Side-chain replacements in a minibinder against an S24/S26 family peptidase

The target is an S24/S26 family peptidase from Lachnospiraceae.

Target sequence: MVIFDTEEYIDSLISVLQEGREVPLLVVGHSMEPFLVHERDTVLLSPVSRMLRKGDIALFKRNNGQYILHRIYKIKDNVVYFVGDNQNLCDVEGPIKIEQICAMVYSAKRHGMEIHETDFIWRFFQREWLWTIRWRPYMKKLLALAYRNK

Starting minibinder sequence: SRDARIGETMQKIVDTVEERQISNPQVLNSLAALFALHRNDPDEDEEDLKREAQSKIDKVEDPDLRSLLGQLMYLMLN

Structure prediction before any mutation:
């Protein structure tokens, strides 16, 4: 079995996306927690086919070649700014050019269950979670306390 | 500042929830309704959002948490 590094593996998935197909990707890293959890959850990567919106989750390629899966914080002057759900306001990353966005995420398999943009938990992280980023440490603690028996 | 006072009130809410081992979603639902006031969605009536937030807060069983959430609502609106 040949093991590719993360960048080379995702490059091959991009080829499948360019054919108009959707591709599952295991979540690696902690920056989208608590919504998407490291090695627990899988996203479905989709081709970029609709207008980008604040709160959308996208895969983009940094100038240094790294692939990053984060949430759109804002869009301004044809560039995009991103932040992970586990990050703080000071971690907002940009400007990212639109051509650096390789895929969108409109569904995921979260804790073994398929979820979509229409589900309450998805919209909560897309809206309220993102909008309260300046109080993120408190929101993280409260969410952890609410879910500790699950 | 206003942001600092919001942070202090949030800290008290977190501490109370943890200390009293509250595991129901009432506080989180109240916070979601409160922060919806900042969505600036033109299809949403601000007074309806205020009533919804107050309704969620009123359902919180713990009286100290209700008071802290009321203080938070005041800080967010003023």
């Amino acid at each position: 079995m040949v093991i590719f590094d993360t960048e080379e593996y995702i490059d091959s998935l991009i080829s499948v996306l360019q054919e108009g197909r959707e591709v599952p990707l295991l979540v690696v890293g902690h920056s989208m927690e608590p919504f998407l959890v490291h090695e627990r959850d899988t996203v479905l990567l989709s081709p970029v086919s609709r207008m980008l919106r604040k709160g959308d989750i996208a895969l983009f390629k940094r100038n240094n070649g790294q692939y990053i899966l984060h949430r759109i914080y804002k869009i301004k002057d044809n560039v995009v700014y991103f932040v992970g759900d586990n990050q703080n306001l000071c971690d907002v990353e940009g400007p990212i050019k639109i051509e650096q966005i390789c895929a969108m995420v409109y569904s995921a398999k979260r804790h073994g269950m398929e979820i979509h943009e229409t589900d309450f938990i998805w919209r909560f992280f897309q809206r309220e979670w993102l909008w309260t980023i300046r109080w993120r440490p408190y929101m993280k603690k409260l969410l952890a306390l609410a879910y500790r028996n699950k | 500042s206003r942001d600092a006072r919001i942070g202090e009130t949030m800290q008290k809410i977190v501490d109370t929830v943890e200390e009293r081992q509250i595991s129901n979603p009432q506080v989180l639902n109240s916070l979601a309704a409160l922060f919806a006031l900042h969505r600036n969605d033109p299809d949403e009536d601000e007074e309806d959002l205020k009533r919804e937030a107050q309704s969620k807060i009123d359902k919180v069983e713990d009286p100290d948490l209700r008071s802290l959430l009321g203080q938070l609502m005041y800080l967010m609106l003023n």

All structures and outcomes described here are computed predictions, and none has been measured in the laboratory.

The first trial makes the binder replacements Gln11Lys and Glu18Asp, and predicted binding is essentially unchanged. Both lie in helix 1. Lys11 rests against the target's Tyr138 as glutamine did, while the shorter Asp18 stays beside the target's Leu145 and moves its salt bridge from Lys141 to Arg148. One ion pair may simply compensate for the other. The starting design remains the parent sequence, on which further replacements are made.

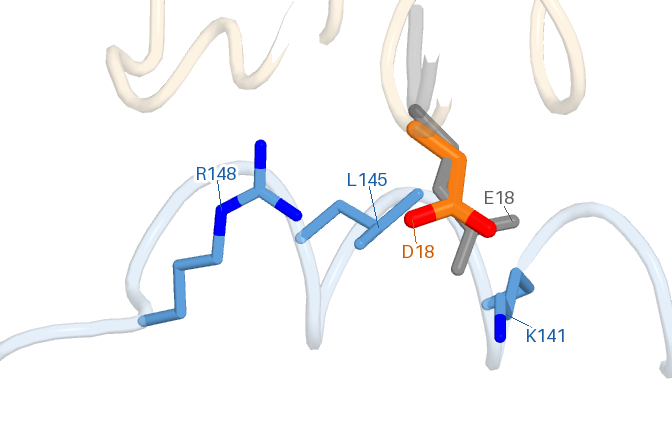
Glu18Asp is shown with the target's Lys141, Leu145 and Arg148, with the old side chain in gray, the new one in orange and target residues in blue. These views use one predicted model apiece and draw its polar contacts as dashes; only those that persist from model to model count as bonds in the text.

The second trial introduces Phe35Gln and Arg39Leu in helix 2, and predicted affinity decreases sharply. In the parent sequence, Phe35 lies against the target's Thr132 and Trp135, and Arg39 meets its Trp131 and forms a salt bridge with its Glu128. The variant cannot be placed reliably on the target. Losing a nonpolar surface and a complementary charge together is a plausible cause, and both replacements are discarded.

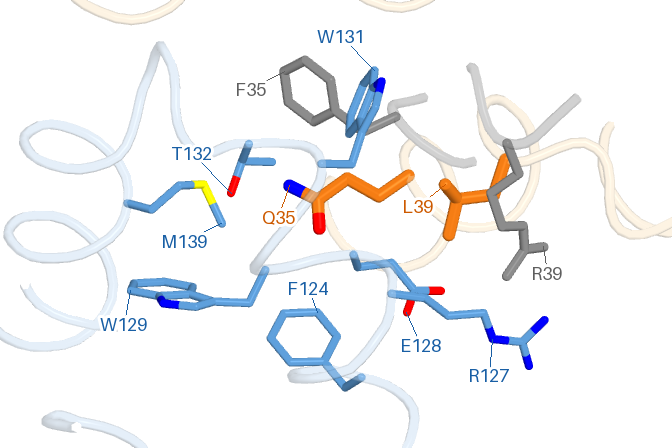
Phe35Gln and Arg39Leu are shown with target residues including Glu128, Trp131 and Thr132.

In the third trial, Gln21Gly and Ser67Glu leave predicted binding about the same. The binder's loop residue Gln21 makes a backbone hydrogen bond to the target's Arg148, whereas glycine only grazes Arg148 and Lys150. Position 67, in helix 4, has no persistent target contact with either side chain. The hydrogen bond therefore appears dispensable, and the parent sequence is retained.

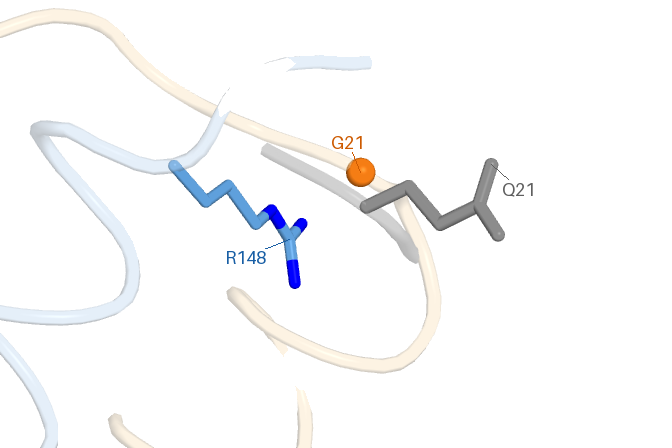
Gln21Gly is shown beside the target's Arg148.

The fourth trial combines Gln11Trp with Ala32Arg, and the variant is predicted to bind far worse. Gln11 originally contacts the target's Tyr138, and Ala32, in helix 2, sits against its Phe124. With both enlarged, no dependable binding arrangement emerges. A long, charged arginine may fit poorly where a methyl group meets an aromatic ring, but tryptophan could also be responsible. Neither is kept.

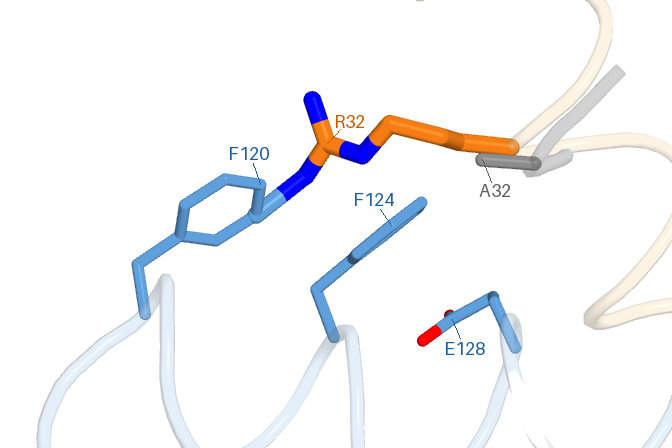
Ala32Arg is shown with the target's Phe120, Phe124 and Glu128.

With His38Tyr and Met76Phe in the fifth trial, predicted affinity increases. His38 in helix 2 has no stable contact with the target, but tyrosine reaches its Trp131, Thr132 and Trp135, a patch well suited to a larger aromatic ring. Nearby, the binder's Leu31 gains contact with the target's Met139, and Ala36 and Arg39 settle against the target's Glu128. Position 76 in helix 4 stays clear of the interface, so tyrosine is the likelier contributor, although phenylalanine could act through the binder's fold. This variant becomes the parent sequence.

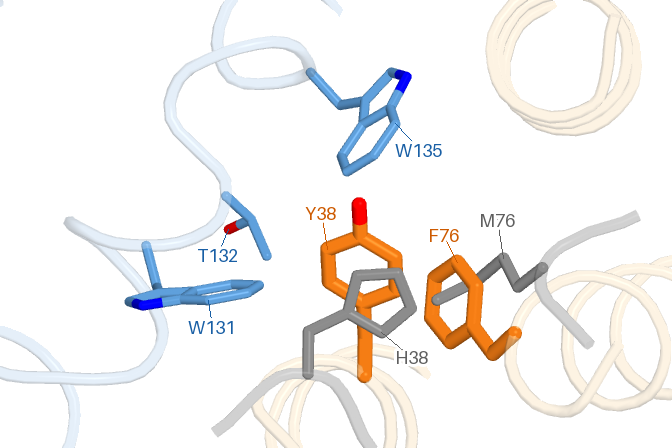
His38Tyr and Met76Phe are shown with the target's Trp131, Thr132 and Trp135.

The sixth trial adds Ile13Leu, Phe35Met, Glu46Met and Ser67Glu, and the variant outperforms the parent sequence in silico. Met35 keeps the contacts that phenylalanine makes in the parent with the target's Glu128, Thr132 and Met139, and extends to its Phe124 and Trp129. A flexible nonpolar chain may follow this surface better than a rigid ring. The binder's Met10 also gains the target's Met139, while Leu13 meets its Leu142 more lightly than isoleucine did. Positions 46 and 67, in helices 3 and 4, make no lasting target contact. The contacts point to Met35 without isolating it, and all four replacements are carried forward.

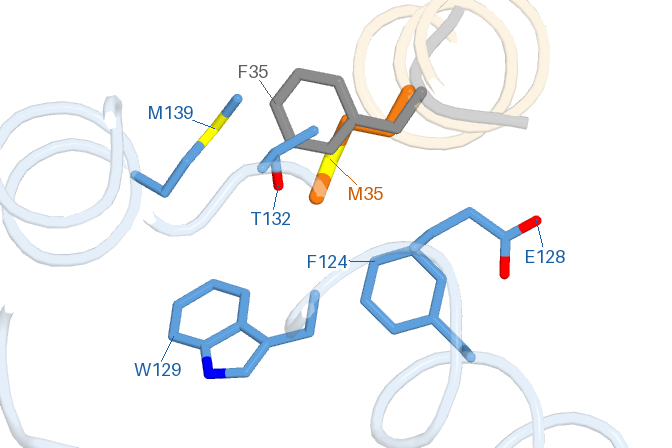
Phe35Met is shown with the target's Phe124, Glu128, Trp129, Thr132 and Met139.

The seventh trial applies Gly7Ala, Leu13Ile, Met35Leu and Tyr38Gln, and predicted binding is greatly reduced. In helix 1, Ala7 makes firmer contact with the target's Tyr138, and position 13 changes little. In helix 2, the branched Leu35 retains the target's Glu128 and Thr132 but no longer reaches Phe124, Trp129 or Met139. Gln38 gives up the target's Thr132 and Trp135 and only brushes Trp131. These helix 2 losses probably outweigh the gain at Ala7, and the parent sequence stands.

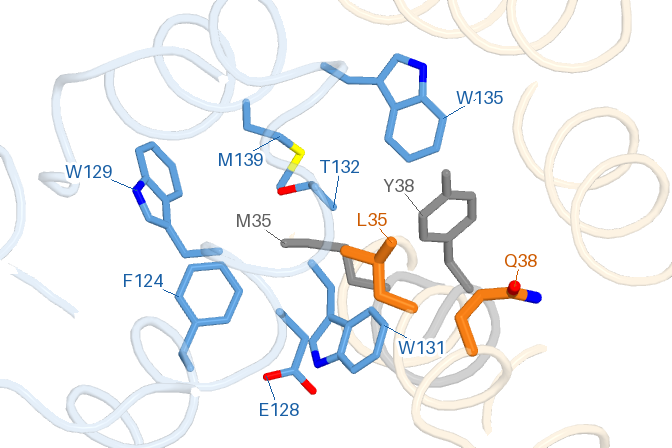
Met35Leu and Tyr38Gln are shown with target residues including Phe124, Trp129, Thr132, Trp135 and Met139.

In the eighth trial, Val17Gln and Ala32Trp are predicted to destabilize the complex severely. Val17 in helix 1 lies against the target's Leu142 and Leu145, and polar glutamine retains only Leu145. Trp32 reaches the target's Phe120 as well as Phe124, but the binder's Met35 loses Phe124, Val14 loses Tyr138, and Glu18 loses its salt bridge to Lys141. Despite some new contacts elsewhere, the pattern suggests that added bulk or misplaced polarity disturbs the seating of both helices. The pair is set aside.

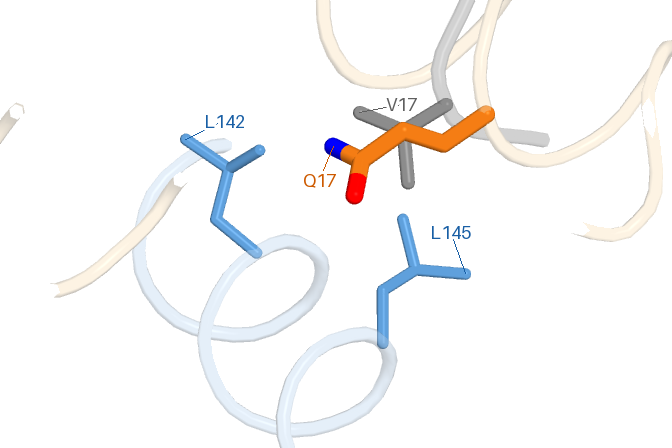
Val17Gln is shown with the target's Leu142 and Leu145.

The ninth trial brings together Gln11Ala, Val14Ile, Tyr38Met and Asn40Val, and predicted affinity decreases. Ala11 scarcely reaches the target's Tyr138, while Ile14 keeps valine's partners, Tyr138, Lys141 and Leu142. Met38 holds the target's Thr132 and Trp135 and adds Met139, and loop position 40 remains unengaged. Elsewhere, new hydrogen bonds form, but the binder's Met10, Val17 and Leu28 lose the target's Met139, Leu142 and Leu143, respectively. This weakened nonpolar packing may explain the result, and none of the replacements is adopted.

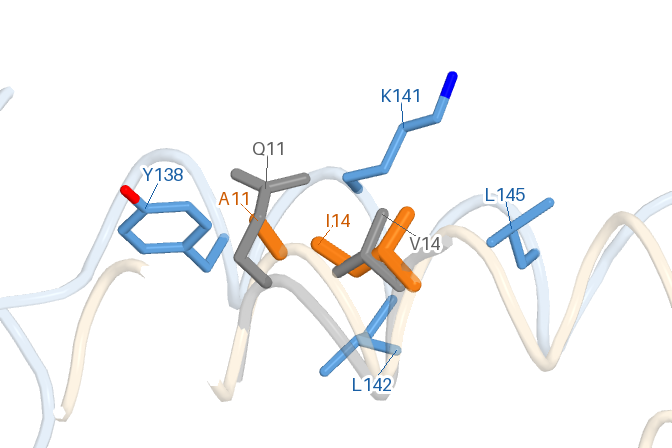
Val14Ile and Gln11Ala are shown with the target's Tyr138, Lys141, Leu142 and Leu145.

For Leu13Val and Gln21Tyr, in the tenth trial, predicted binding is effectively unchanged. Val13 meets the target's Leu142 more closely than leucine does. Tyr21 replaces a glancing contact with the target's Arg148 by lying against Arg148 and Asn149 and hydrogen bonding to the latter. These additions bring no evident benefit, which, together with the earlier glycine variant, suggests that position 21 matters little. The parent sequence stays as it is.

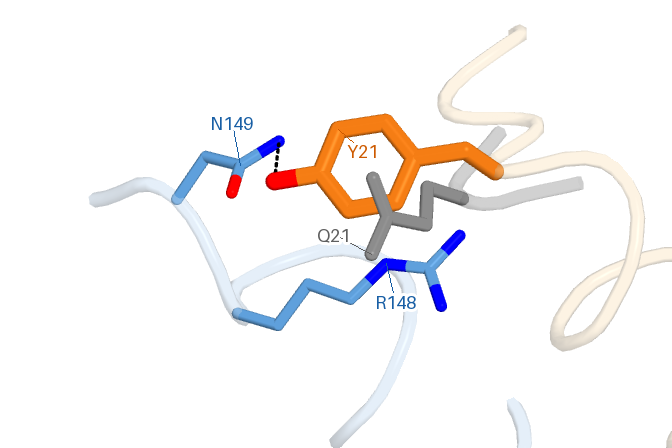
Gln21Tyr is shown with the target's Arg148 and Asn149.

The eleventh trial makes Ala36Val and Glu44Gln, and predicted binding is improved. Position 36 in helix 2 contacts the target's Glu128 before and after, and loop position 44 has no regular partner on the target in either form. The contacts thus do not explain the gain. Valine may cover the aliphatic part of Glu128 more fully, or removing a negative charge from the binder may help. Both replacements enter the parent sequence.

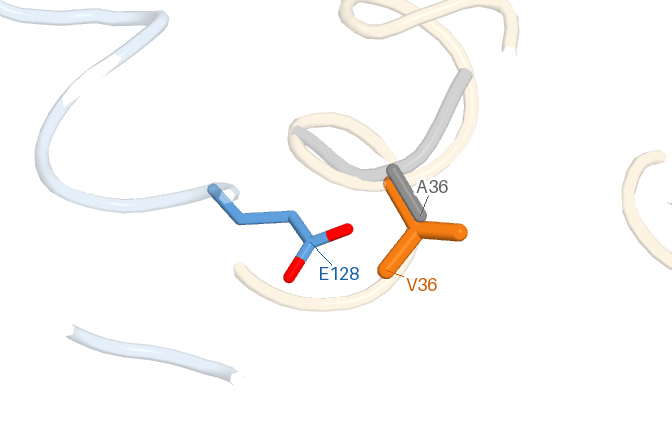
Ala36Val is shown beside the target's Glu128.

In the twelfth trial, Asp3Leu and Val36Tyr give a variant that underperforms by a wide margin in silico. Leu3, at the start of helix 1, stays against the target's Arg134 and Trp135 but cannot reproduce aspartate's salt bridge to Arg134. Tyr36 hydrogen bonds to the target's Glu128 and reaches Trp131, yet the binder's Met35 loses Trp129 and Arg39 loses its packing against Arg127 and Glu128. The large ring may crowd its neighbors, and the lost ion pair may also count. Both are dropped.

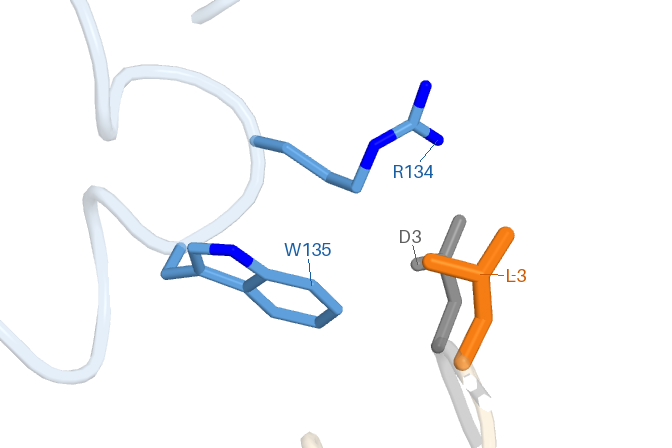
Asp3Leu is shown with the target's Arg134 and Trp135.

The thirteenth trial pairs Val14Leu with Ala32Gln, and the variant is predicted to bind worse. Leu14 keeps the target's Lys141 and Leu142 but exchanges Tyr138 for Leu145, while Gln32 remains against its Phe124. The binder's Glu18 loses the salt bridge to Lys141, and Leu28 and Leu31 part from the target's Leu142 and Met139, respectively. Larger side chains at these positions may hold the helices slightly away from the surface. The parent sequence is retained.

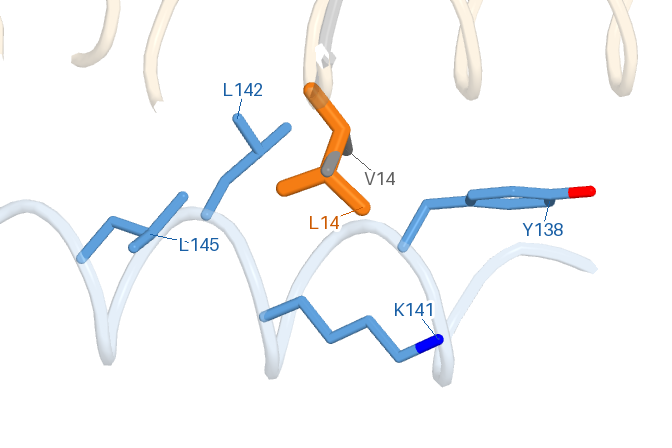
Val14Leu is shown with the target's Tyr138, Lys141, Leu142 and Leu145.

The fourteenth trial introduces Ile6Gly, Met10Glu, Gln11His and Val17Ser, and predicted affinity decreases steeply. In the parent sequence, these helix 1 positions cover the target's Trp135, Tyr138, Met139, Leu142 and Leu145. The variant has no credible modelled position on the target. Glycine and serine remove nonpolar surface, and glutamate puts a charge where methionine met Tyr138 and Met139, so the hydrophobic face of the helix is probably compromised. The replacements are discarded.

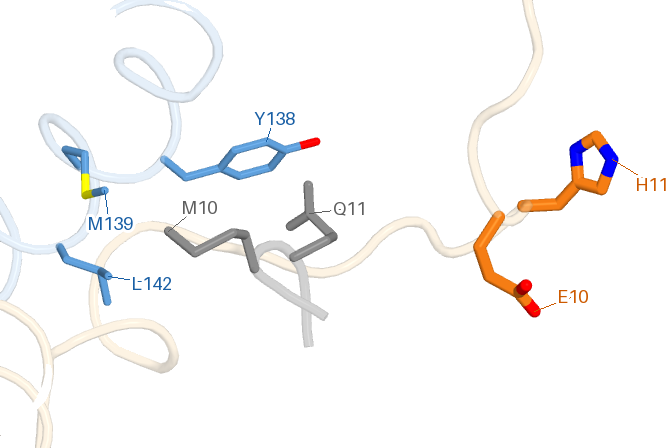
Met10Glu and Gln11His are shown with the target's Tyr138, Met139 and Leu142, with the variant laid onto the earlier design's pose.

With Val14Ala, Glu18Asp, Leu31Phe and Arg39Phe in the fifteenth trial, predicted binding is again much reduced. The placement of the binder becomes too uncertain to assign new contacts. Glu18Asp was tolerated in the first trial, so suspicion falls on the others. Alanine offers less surface to the target's Tyr138 and Leu142, Phe31 adds bulk beside its Met139, and Phe39 cannot form a salt bridge with its Glu128. None is carried forward.

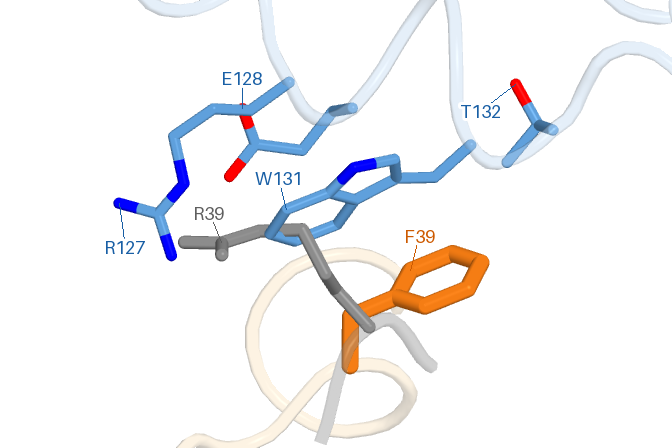
Arg39Phe is shown with the target's Arg127, Glu128, Trp131 and Thr132.

The sixteenth trial makes Leu31Val, Met35Trp, Tyr38Trp and Arg39Lys, which together are predicted to destabilize the complex strongly. Val31 still meets the target's Met139. Trp35 gains the target's Trp135 but loses Phe124, Glu128 and Trp129, and Trp38 shifts from Thr132 to Trp131. Lys39 preserves the salt bridge to the target's Glu128 but no longer lies against Arg127 or Trp131. Keeping the charge is apparently not enough when the surrounding shapes change, and the parent sequence stands.

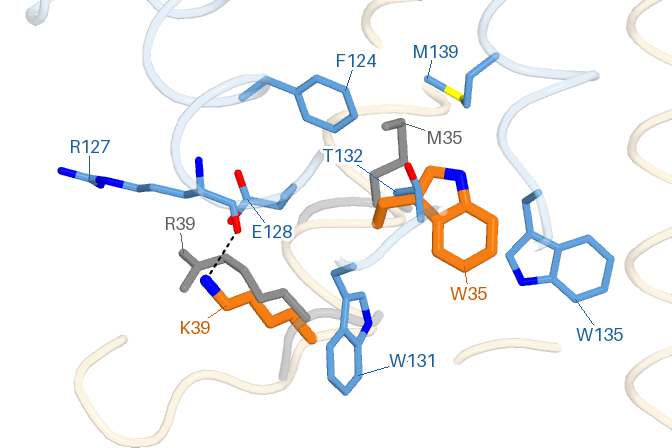
Met35Trp and Arg39Lys are shown with target residues including Phe124, Glu128, Trp131 and Trp135.

The best design overall comes from the eleventh trial. It carries Ile13Leu, Phe35Met, Ala36Val, His38Tyr, Glu44Gln, Glu46Met, Ser67Glu and Met76Phe, has a confidently modelled interface, and is predicted to bind far better than the starting design.

Final minibinder sequence: SRDARIGETMQKLVDTVEERQISNPQVLNSLAALMVLYRNDPDQDMEDLKREAQSKIDKVEDPDLRELLGQLMYLFLN

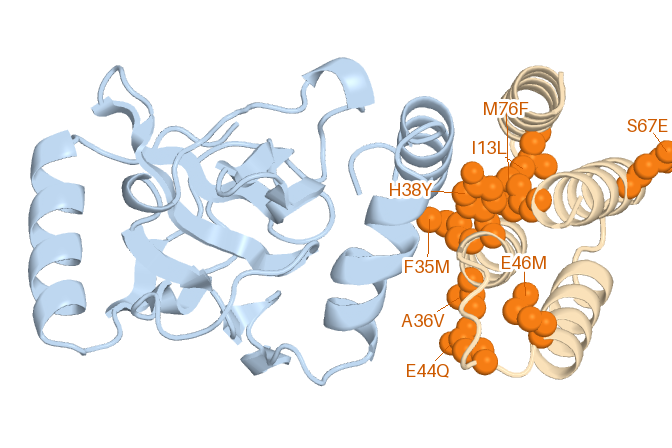
The whole final complex is shown with the target in pale blue, the binder in pale orange and the side chains that differ from the start as orange spheres.

The predictions favor a binder that covers the target's aromatic and aliphatic surface with two closely fitting helices, although the grouped replacements leave individual preferences inferred. In helix 1, nonpolar Ile6, Met10, Val14 and Val17 follow the target from Trp135 and Tyr138 to Leu142 and Leu145, flanked by Asp3 and Glu18, which pair with its Arg134 and Lys141. In helix 2, Leu28 and Leu31 cover the target's Leu142, Leu143 and Met139, and a small Ala32 faces its Phe124. The favored arrangement continues with flexible methionine at binder position 35, compact valine at 36, tyrosine at 38, and arginine at 39 to meet the target's Glu128 and Trp131. Binder positions 13 and 21 appear tolerant. The predictions disfavor polar or charged residues in place of the nonpolar ones, loss of the salt bridges at 3 and 39, and added bulk at 14, 32, 35 or 36, where new contacts tend to come at the expense of existing ones.